# Mutating a minibinder against GldH

The target was the gliding motility-associated lipoprotein GldH from Taibaiella.

Target sequence: MKLRTLTLFCLLLAAASCGIKSPYYQKQEGIPKAAWKSSFQPEFSINITDTVSPYAFYFLVRHDEAYPNANLWIRLNVKGPGDSTFRHMSRAEIGLADAEGKWLGRGMGGIWEHKVALAPAMAPQFKKPGVYHIRIEQIMREDPLPSVLNVGLNIERRAE

Starting minibinder: GYKVMLKPSSDGKYYLLIVYDIEEHESVTVPFEKSDTREEMIEKLRETFEDEEDVEEFKQYLQ

This is the structural model for those sequences.
Amino acid sequence: MKLRTLTLFCLLLAAASCGIKSPYYQKQEGIPKAAWKSSFQPEFSINITDTVSPYAFYFLVRHDEAYPNANLWIRLNVKGPGDSTFRHMSRAEIGLADAEGKWLGRGMGGIWEHKVALAPAMAPQFKKPGVYHIRIEQIMREDPLPSVLNVGLNIERRAE
Amino acid sequence: GYKVMLKPSSDGKYYLLIVYDIEEHESVTVPFEKSDTREEMIEKLRETFEDEEDVEEFKQYLQ
């Protein structure tokens, strides 16, 4: 059996028999005028059918070189299936620069991209099937917060 | 490889362990209460990182 055929066959069987270790959801939204108002909370809608697998949540942010802080405080606001209101997750302080002030993440052309894992208290737990609505709120003192180009979520389904 | 640092949070309530994976371009920030014991901090690392080798490496940055 050729290696390509065997590899493809095994991948199909693995996908059919257990959860997939790949991004379940990834989306980013543009920040108008690169000036993130605390009242502008980009919203992401995610349909959940597997409530047994653990999920890893990543906050995504793109900013330019003029971003004025080494950090970014955010909070997810979540409305789960059957809920009528959004509730706050715990605040997350995102470190964007190292101790020397050098940007973490991937940089190209004066733009820096970060993918930052959120601790469990900072993200929803998917214990009920259905649609979750998740808003990202900036909670810095600066309002609007300058030099933020995009924010988003990456959600990965993990093996137990 | 990793870049790892422990620093006080900007609001003064926590210590933050920041772990940046250089190859994957991913990071995580693990908050610790100032009253947390070393054992409590290690437990939080185990809750955050799946790989015990990573936990063993990162616990070297704790006090």
């Amino acid at each position: 059996m050729k290696l390509r055929t065997l590899t493809l066959f095994c991948l199909l069987l693995a996908a059919a028999s257990c959860g997939i270790k790949s991004p379940y959801y990834q989306k980013q939204e543009g920040i108008p005028k690169a000036a993130w108002k605390s009242s502008f909370q980009p919203e992401f809608s995610i349909n959940i059918t597997d409530t047994v697998s653990p999920y890893a949540f990543y906050f995504l942010v793109r900013h330019d070189e003029a971003y004025p802080n080494a950090n970014l405080w955010i909070r997810l606001n979540v409305k789960g299936p059957g809920d009528s209101t959004f509730r706050h997750m715990s605040r997350a302080e995102i470190g964007l620069a190292d101790a020397e002030g050098k940007w973490l993440g991937r940089g190209m052309g004066g733009i820096w991209e970060h993918k930052v894992a959120l601790a469990p208290a900072m993200a929803p737990q998917f214990k009920k099937p259905g649609v979750y609505h998740i808003r990202i709120e900036q909670i810095m003192r600066e309002d609007p917060l300058p030099s933020v180009l995009n924010v988003g979520l990456n959600i990965e389904r993990r093996a137990e | 490889g990793y870049k790892v640092m422990l620093k006080p949070s900007s609001d003064g309530k926590y210590y933050l362990l920041i772990v940046y994976d250089i190859e994957e371009h991913e990071s995580v920030t693990v908050p610790f209460e100032k009253s947390d014991t070393r054992e409590e901090m290690i437990e939080k690392l185990r809750e955050t990182f799946e790989d015990e080798e990573d936990v063993e490496e990162f616990k070297q940055y704790l006090q």

Every structure and binding outcome here was computed, and none was measured in an experiment.

## 1. Y20E

The starting design served as the first reference. Y20, on the binder's second strand, lay against the target's L104 and G105 and hydrogen-bonded to the G105 backbone. With glutamate there, computed binding went down, and the mutant was set aside. It could not be placed reliably on the target. Glutamate probably lacked both the ring needed to cover this small nonpolar patch and the hydroxyl for the backbone bond.

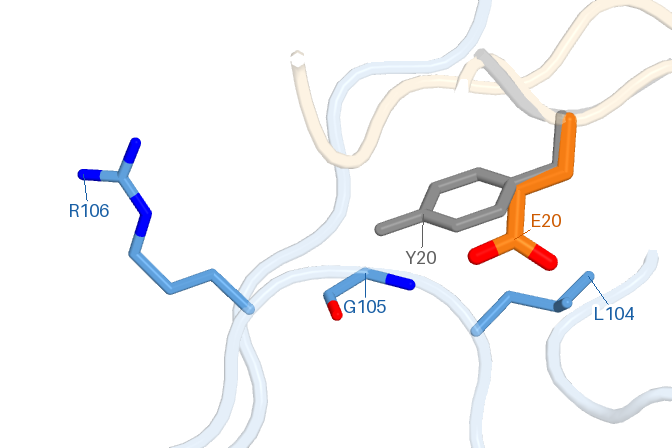
Y20E laid onto the reference pose near target L104, G105 and R106, with the old side chain in gray, the new one in orange and target residues in blue. Only one of the repeated predictions is pictured each time, with dashes for its possible hydrogen bonds; some don't hold up in repeat predictions, and the text doesn't count them.

## 2. E26P

E26, on the binder's third strand, rested against the target's Y58 and K115 and formed a salt bridge with K115, although it was also near the like-charged E156. The proline mutant ranked worse and was dropped. Its position on the target was uncertain. Losing the salt bridge was a likely cause, and proline may also have distorted the strand just where the binder's S27 paired with the target backbone.

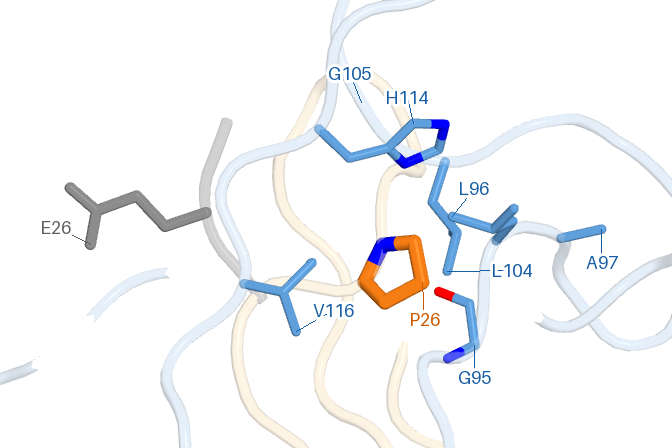
E26P laid onto the reference pose, with target residues including L104, G105, H114 and V116.

## 3. L16Y

The binder's L16, on the second strand, leaned against the target's E93. Tyrosine lowered computed binding, so the leucine stayed. No dependable arrangement of the complex emerged. The larger side chain may have crowded E93, which was also a hydrogen-bond partner of the binder's S10.

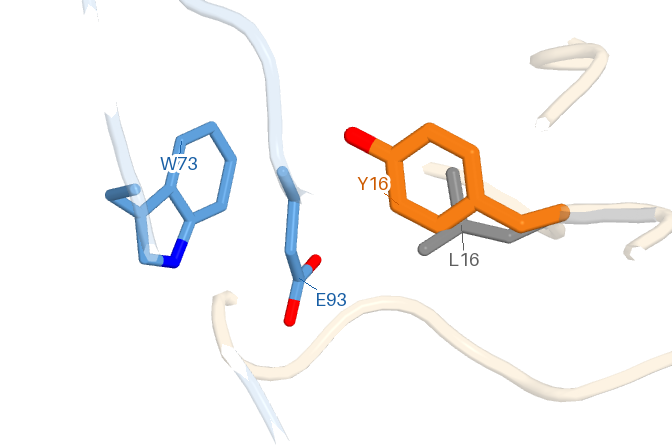
L16Y with the target's W73 and E93.

## 4. E50D

E50 sat in a binder loop and had no consistent contact with the target. Shortening it to aspartate left the ranking about where it was, and the reference stood. The pose shifted and D50 grazed the target's R158, apparently too lightly for the opposite charges to matter.

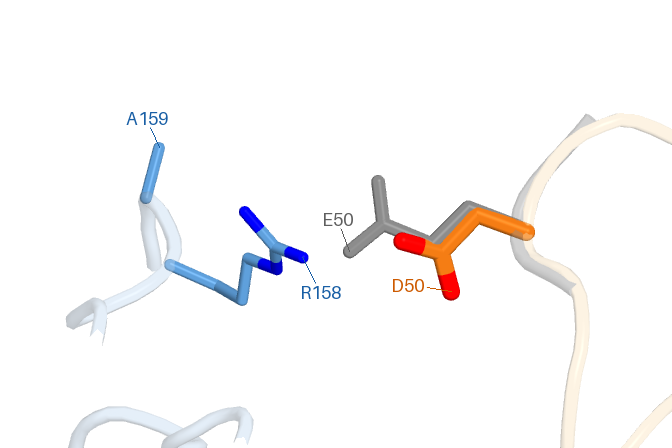
E50D near the target's R158 and A159.

## 5. E50K

This mutation reversed the charge of the same uninvolved loop residue. Computed binding was essentially unchanged, and E50 was retained. K50 only brushed E160 at the target's C terminus. With either charge tolerated, the position seemed to lie outside the working interface.

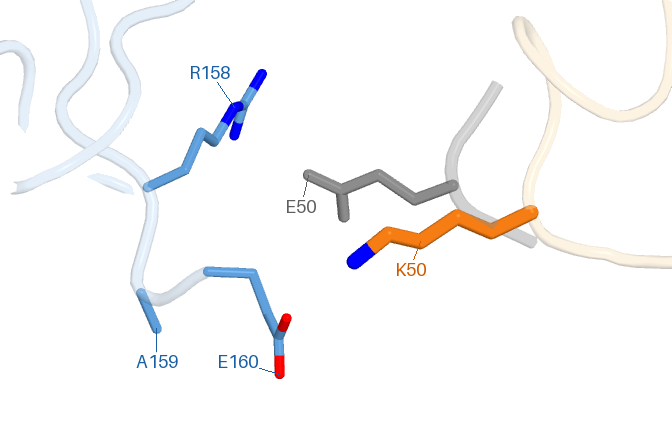
E50K near the target's R158, A159 and E160.

## 6. K3R

K3, on the binder's first strand, formed a salt bridge with D98 in a target loop. With arginine, computed binding went up, and the mutant became the reference.

R3 kept the salt bridge and added a hydrogen bond to the backbone of the target's W103, despite coming close to the positive K102. The pose shifted, and the binder's M5 now touched the target's L104. Arginine's broad guanidinium group can donate hydrogen bonds in several directions, which probably let it hold the acid and the backbone together.

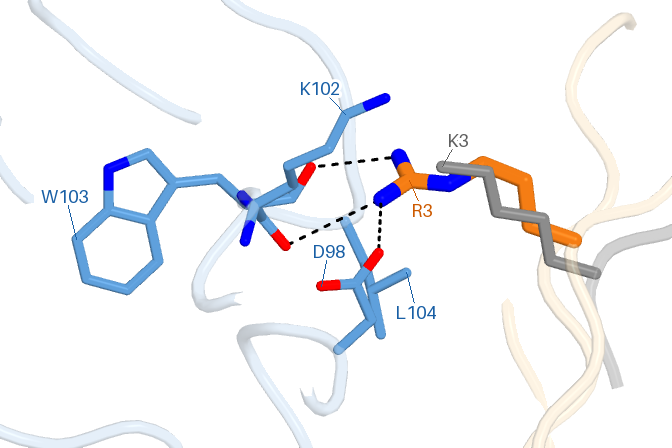
K3R with the target's D98, K102, W103 and L104.

## 7. M5A

Further along the first strand, the binder's M5 lay against the target's D98 and L104. The alanine mutant ranked better and took over as the reference, carrying K3R with it.

A5 touched only D98, but the pose moved and other binder residues engaged. K7 hydrogen-bonded to the backbone of the target's A97, and I18 settled against G95, while D11 came near the like-charged E93. Methionine had probably acted as a spacer, so that trimming it let the sheet sit closer to the target.

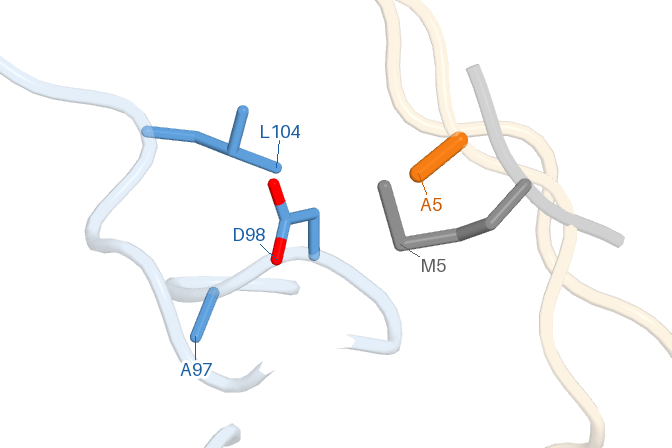
M5A with the target's A97, D98 and L104.

## 8. K7L

K7, also on the binder's first strand, supplied the newly formed hydrogen bond to the target's A97 backbone. Computed binding fell sharply with leucine, and the mutation was discarded. The mutant had no trustworthy docked position. Leucine has no side-chain donor, and its branched shape likely suited this polar loop less well than a slender lysine did.

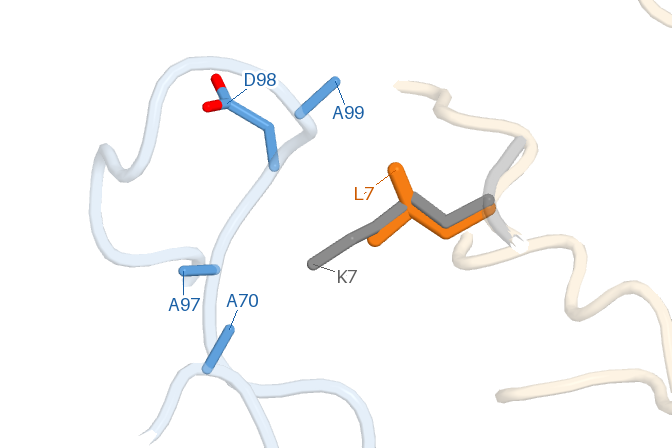
K7L laid onto the reference pose beside the target's A70, A97, D98 and A99.

## 9. P8D

P8, at the end of the binder's first strand, made no lasting contact with the target. Aspartate raised computed binding, and P8D joined K3R/M5A in the reference.

D8 did not engage the target either. The pose shifted, so that the binder's D11 left the target's W73 and the binder's K13 moved away from the like-charged R91. Removing proline's constraint may have let the following loop relax and eased that repulsion, though any such effect was indirect.

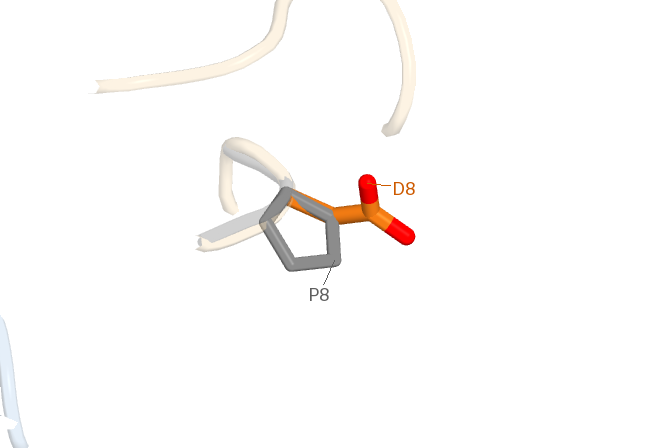
P8D, with no target residue close enough to be drawn.

## 10. E24K

E24 lay in the loop before the binder's third strand, without a regular partner on the target. The lysine mutant ranked better and was carried forward, making the reference K3R/M5A/P8D/E24K. K24 found no regular partner either, so the contacts did not explain the gain. A change in the charge balance of this acidic loop was one possibility.

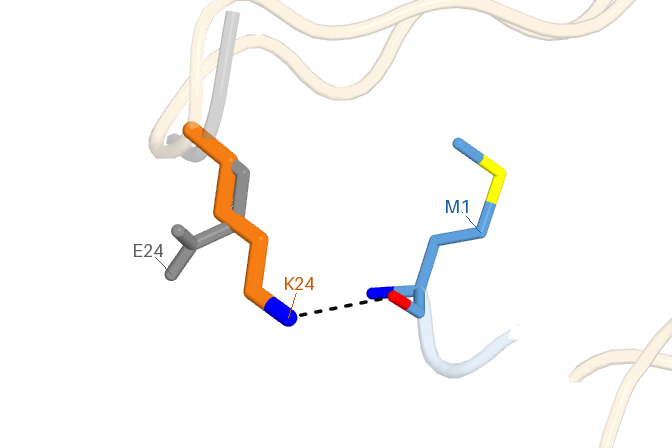
E24K with the target's M1.

## 11. K13E

The binder's K13, in the loop between the first and second strands, no longer had a persistent target contact. Reversing its charge sent computed binding steeply down, and the lysine was kept. E13 also stayed clear of the target, leaving no direct explanation. Another acid near the binder's D8 and D11 may have unsettled the loop that presented S10.

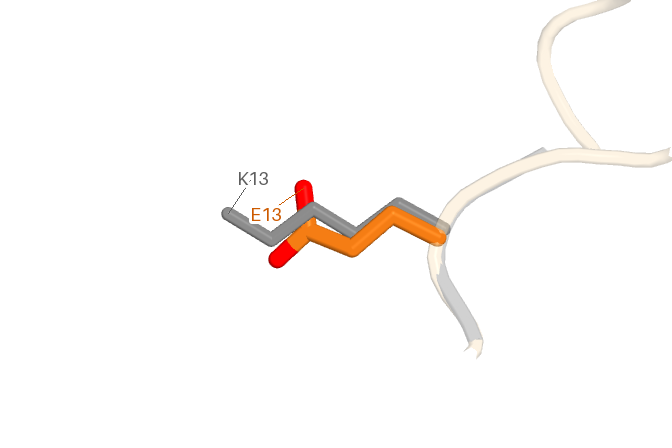
K13E, with no target residue within drawing range.

## 12. M41Q

M41 belonged to the binder's first helix and did not engage the target. The glutamine mutant ranked about level with the reference and was not adopted. Q41 was equally uninvolved, which was presumably why the added polarity made little difference.

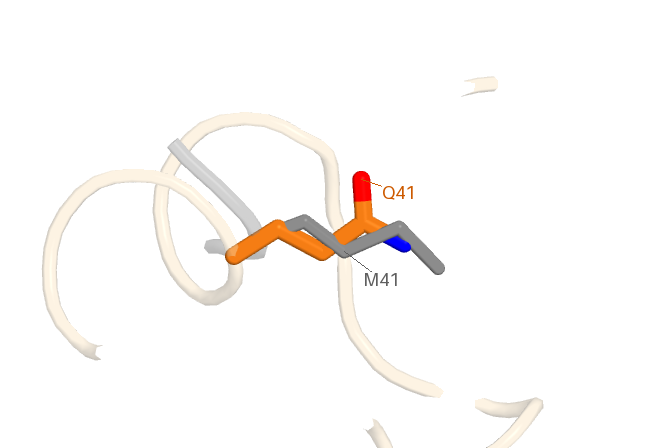
M41Q, with no target residue near enough to show.

## 13. R3K

By now the binder's R3 made its salt bridge to the target's D98, bonded to the W103 backbone and lay against L104. Restoring the original lysine brought computed binding down, so arginine remained.

K3 kept only the L104 contact, without even the salt bridge it had made in the starting design. The binder's K7 also lost its contact with D98, and I18 came away from L104. Both directions of this swap thus favored arginine, suggesting that its reach and hydrogen-bond geometry mattered beyond the positive charge.

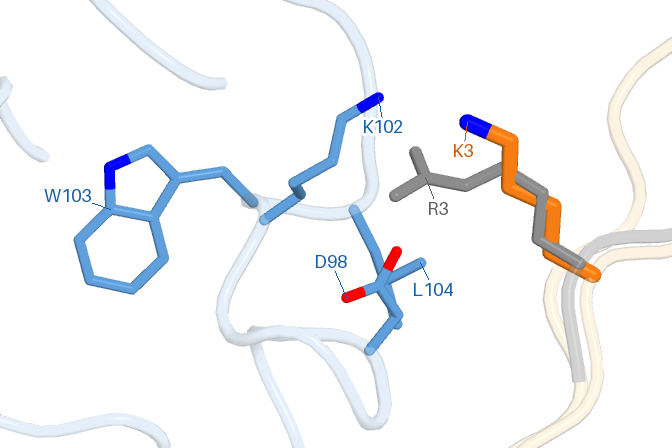
R3K with the target's D98, K102, W103 and L104.

## 14. E43N

E43, on the binder's first helix, had no stable contact with the target. Computed binding hardly moved with asparagine, and the reference was unchanged. N43 made no contact of its own, so this charge appeared to be dispensable.

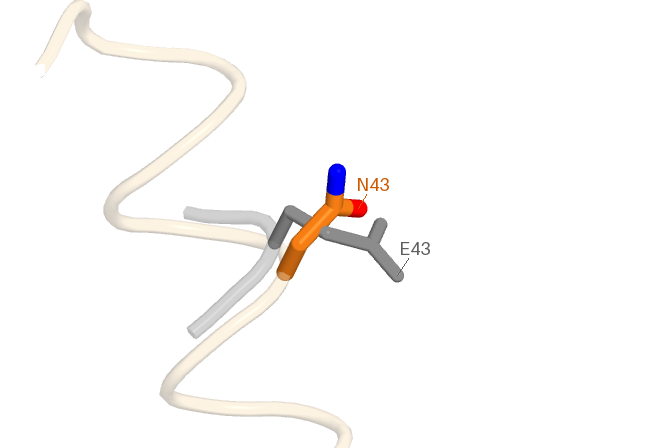
E43N, with no target residue close enough to appear.

## 15. K59E

The binder's K59, on the second helix, was likewise not part of the interface. Glutamate gave much the same ranking and was not carried forward. E59 stayed off the target too, probably too far away for its charge to count.

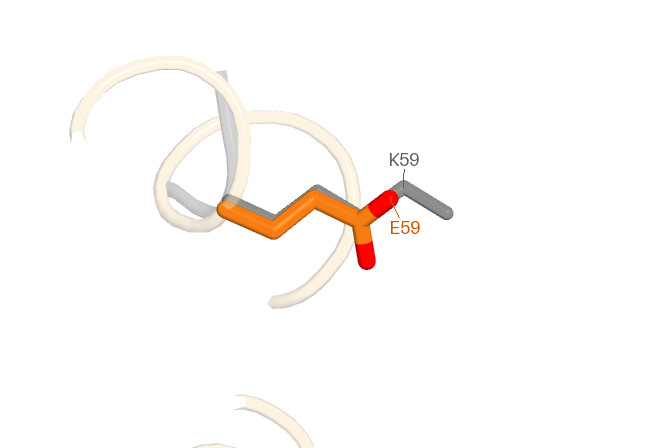
K59E, with no target residue in drawing range.

## 16. L16R

The binder's L16 still rested against the target's acidic E93. The arginine mutant ranked far worse and was rejected.

R16 did touch E93 and formed a salt bridge with it. However, the binder's I18 lost its packing against the target's G95 and L104, and the binder's T29 lost a hydrogen bond to the G95 backbone. Together with L16Y, this suggested that a side chain larger than leucine disturbed the fit, at a cost that a new ion pair could not repay.

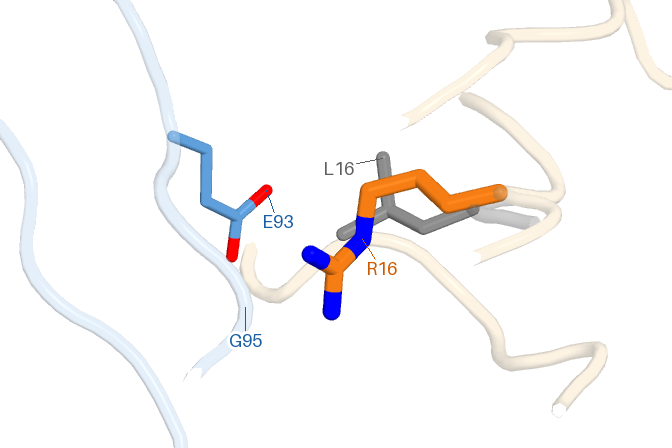
L16R with the target's E93 and G95.

## 17. I18R

I18, in the middle of the binder's second strand, nestled against the target's G95 and L104. Arginine caused a large drop in computed binding, and isoleucine stayed. No convincing bound pose was found. Glycine leaves the target backbone open to close packing, and a long, charged side chain was probably hard to bury between it and the leucine.

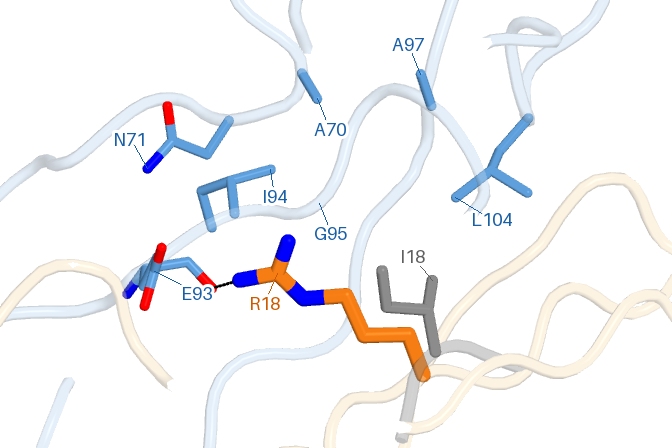
I18R with target residues including E93, I94, G95 and L104.

## 18. E47R

E47 was another residue on the binder's first helix without a sustained target contact. Switching to arginine had no appreciable effect on the ranking, and the reference held. R47 gained no lasting partner, in keeping with the other helix mutants.

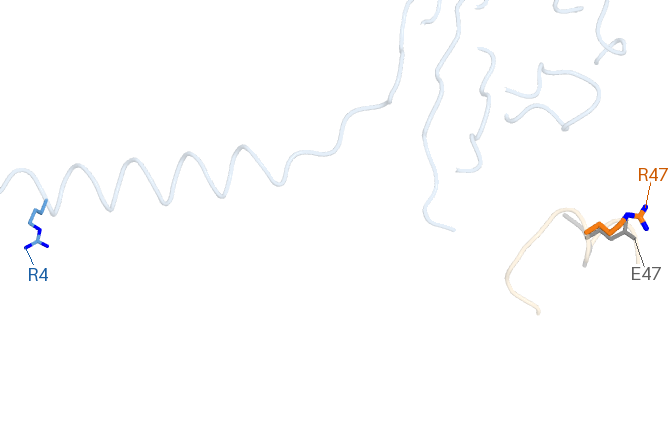
E47R with the target's R4.

## 19. E26F

The binder's E26 still lay against the target's Y58 and K115, paired by charge with K115 and close to E156. With phenylalanine, computed binding went down a long way, and the mutation was not kept.

F26 preserved the packing against Y58 and K115 but could not form the salt bridge. The binder's I18 and T29 also lost their contacts with the target's G95. Proline and phenylalanine both removed the carboxylate and both ranked worse, so the attraction to K115 probably outweighed any repulsion from E156 and helped position the strand.

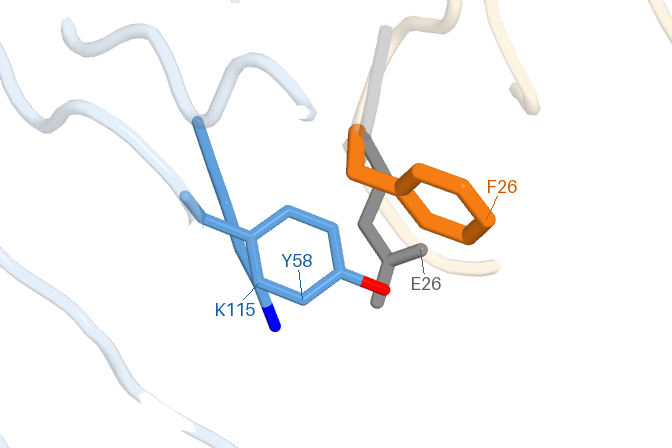
E26F with the target's Y58 and K115.

## The final design and what GldH wants

The best design overall was K3R/M5A/P8D/E24K, which ranked far better than the start and had a confidently predicted interface.

Final sequence: GYRVALKDSSDGKYYLLIVYDIEKHESVTVPFEKSDTREEMIEKLRETFEDEEDVEEFKQYLQ

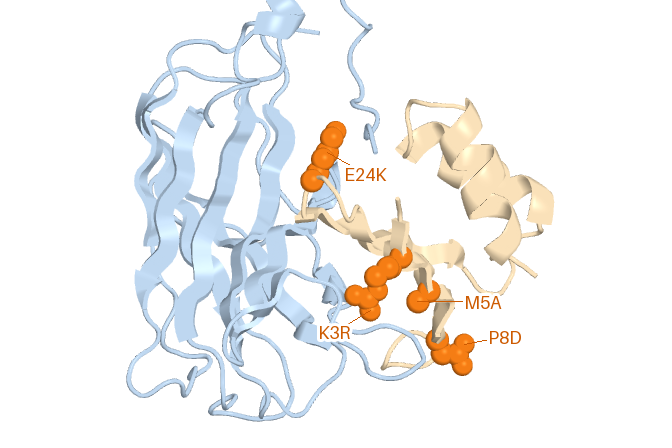
The final complex, with the target in pale blue, the binder in pale orange and the side chains that differ from the start as orange spheres.

The predictions favored a binder sheet fitted closely to the target's strands and the loop from A97 to G105. Along that loop, they favored arginine at binder position 3 for D98 and the W103 backbone, a small residue at 5, and lysine at 7 for the A97 backbone. Beside the target's E93, G95, L104 and G105, they favored moderately sized aliphatic side chains at 16 and 18 and tyrosine at 20. Position 26 did best as an acid facing the target's K115.

Several other binder residues contributed to the modelled interface but were never mutated. S10 hydrogen-bonded to the target's N71, W73 and E93, and S27 paired backbone to backbone with K115 and A117. H25 lay against R106, V28 against A117, and T29 bonded to the G95 backbone.

The predictions argued against extra bulk at binder positions 5 and 16, against the charges tried at 18 and 20, and against giving up the lysine at 7 or the acid at 26. Away from direct contacts, they favored D8, K13 and K24 for reasons that remained uncertain, and were largely indifferent to the mutations in the helices and at position 50.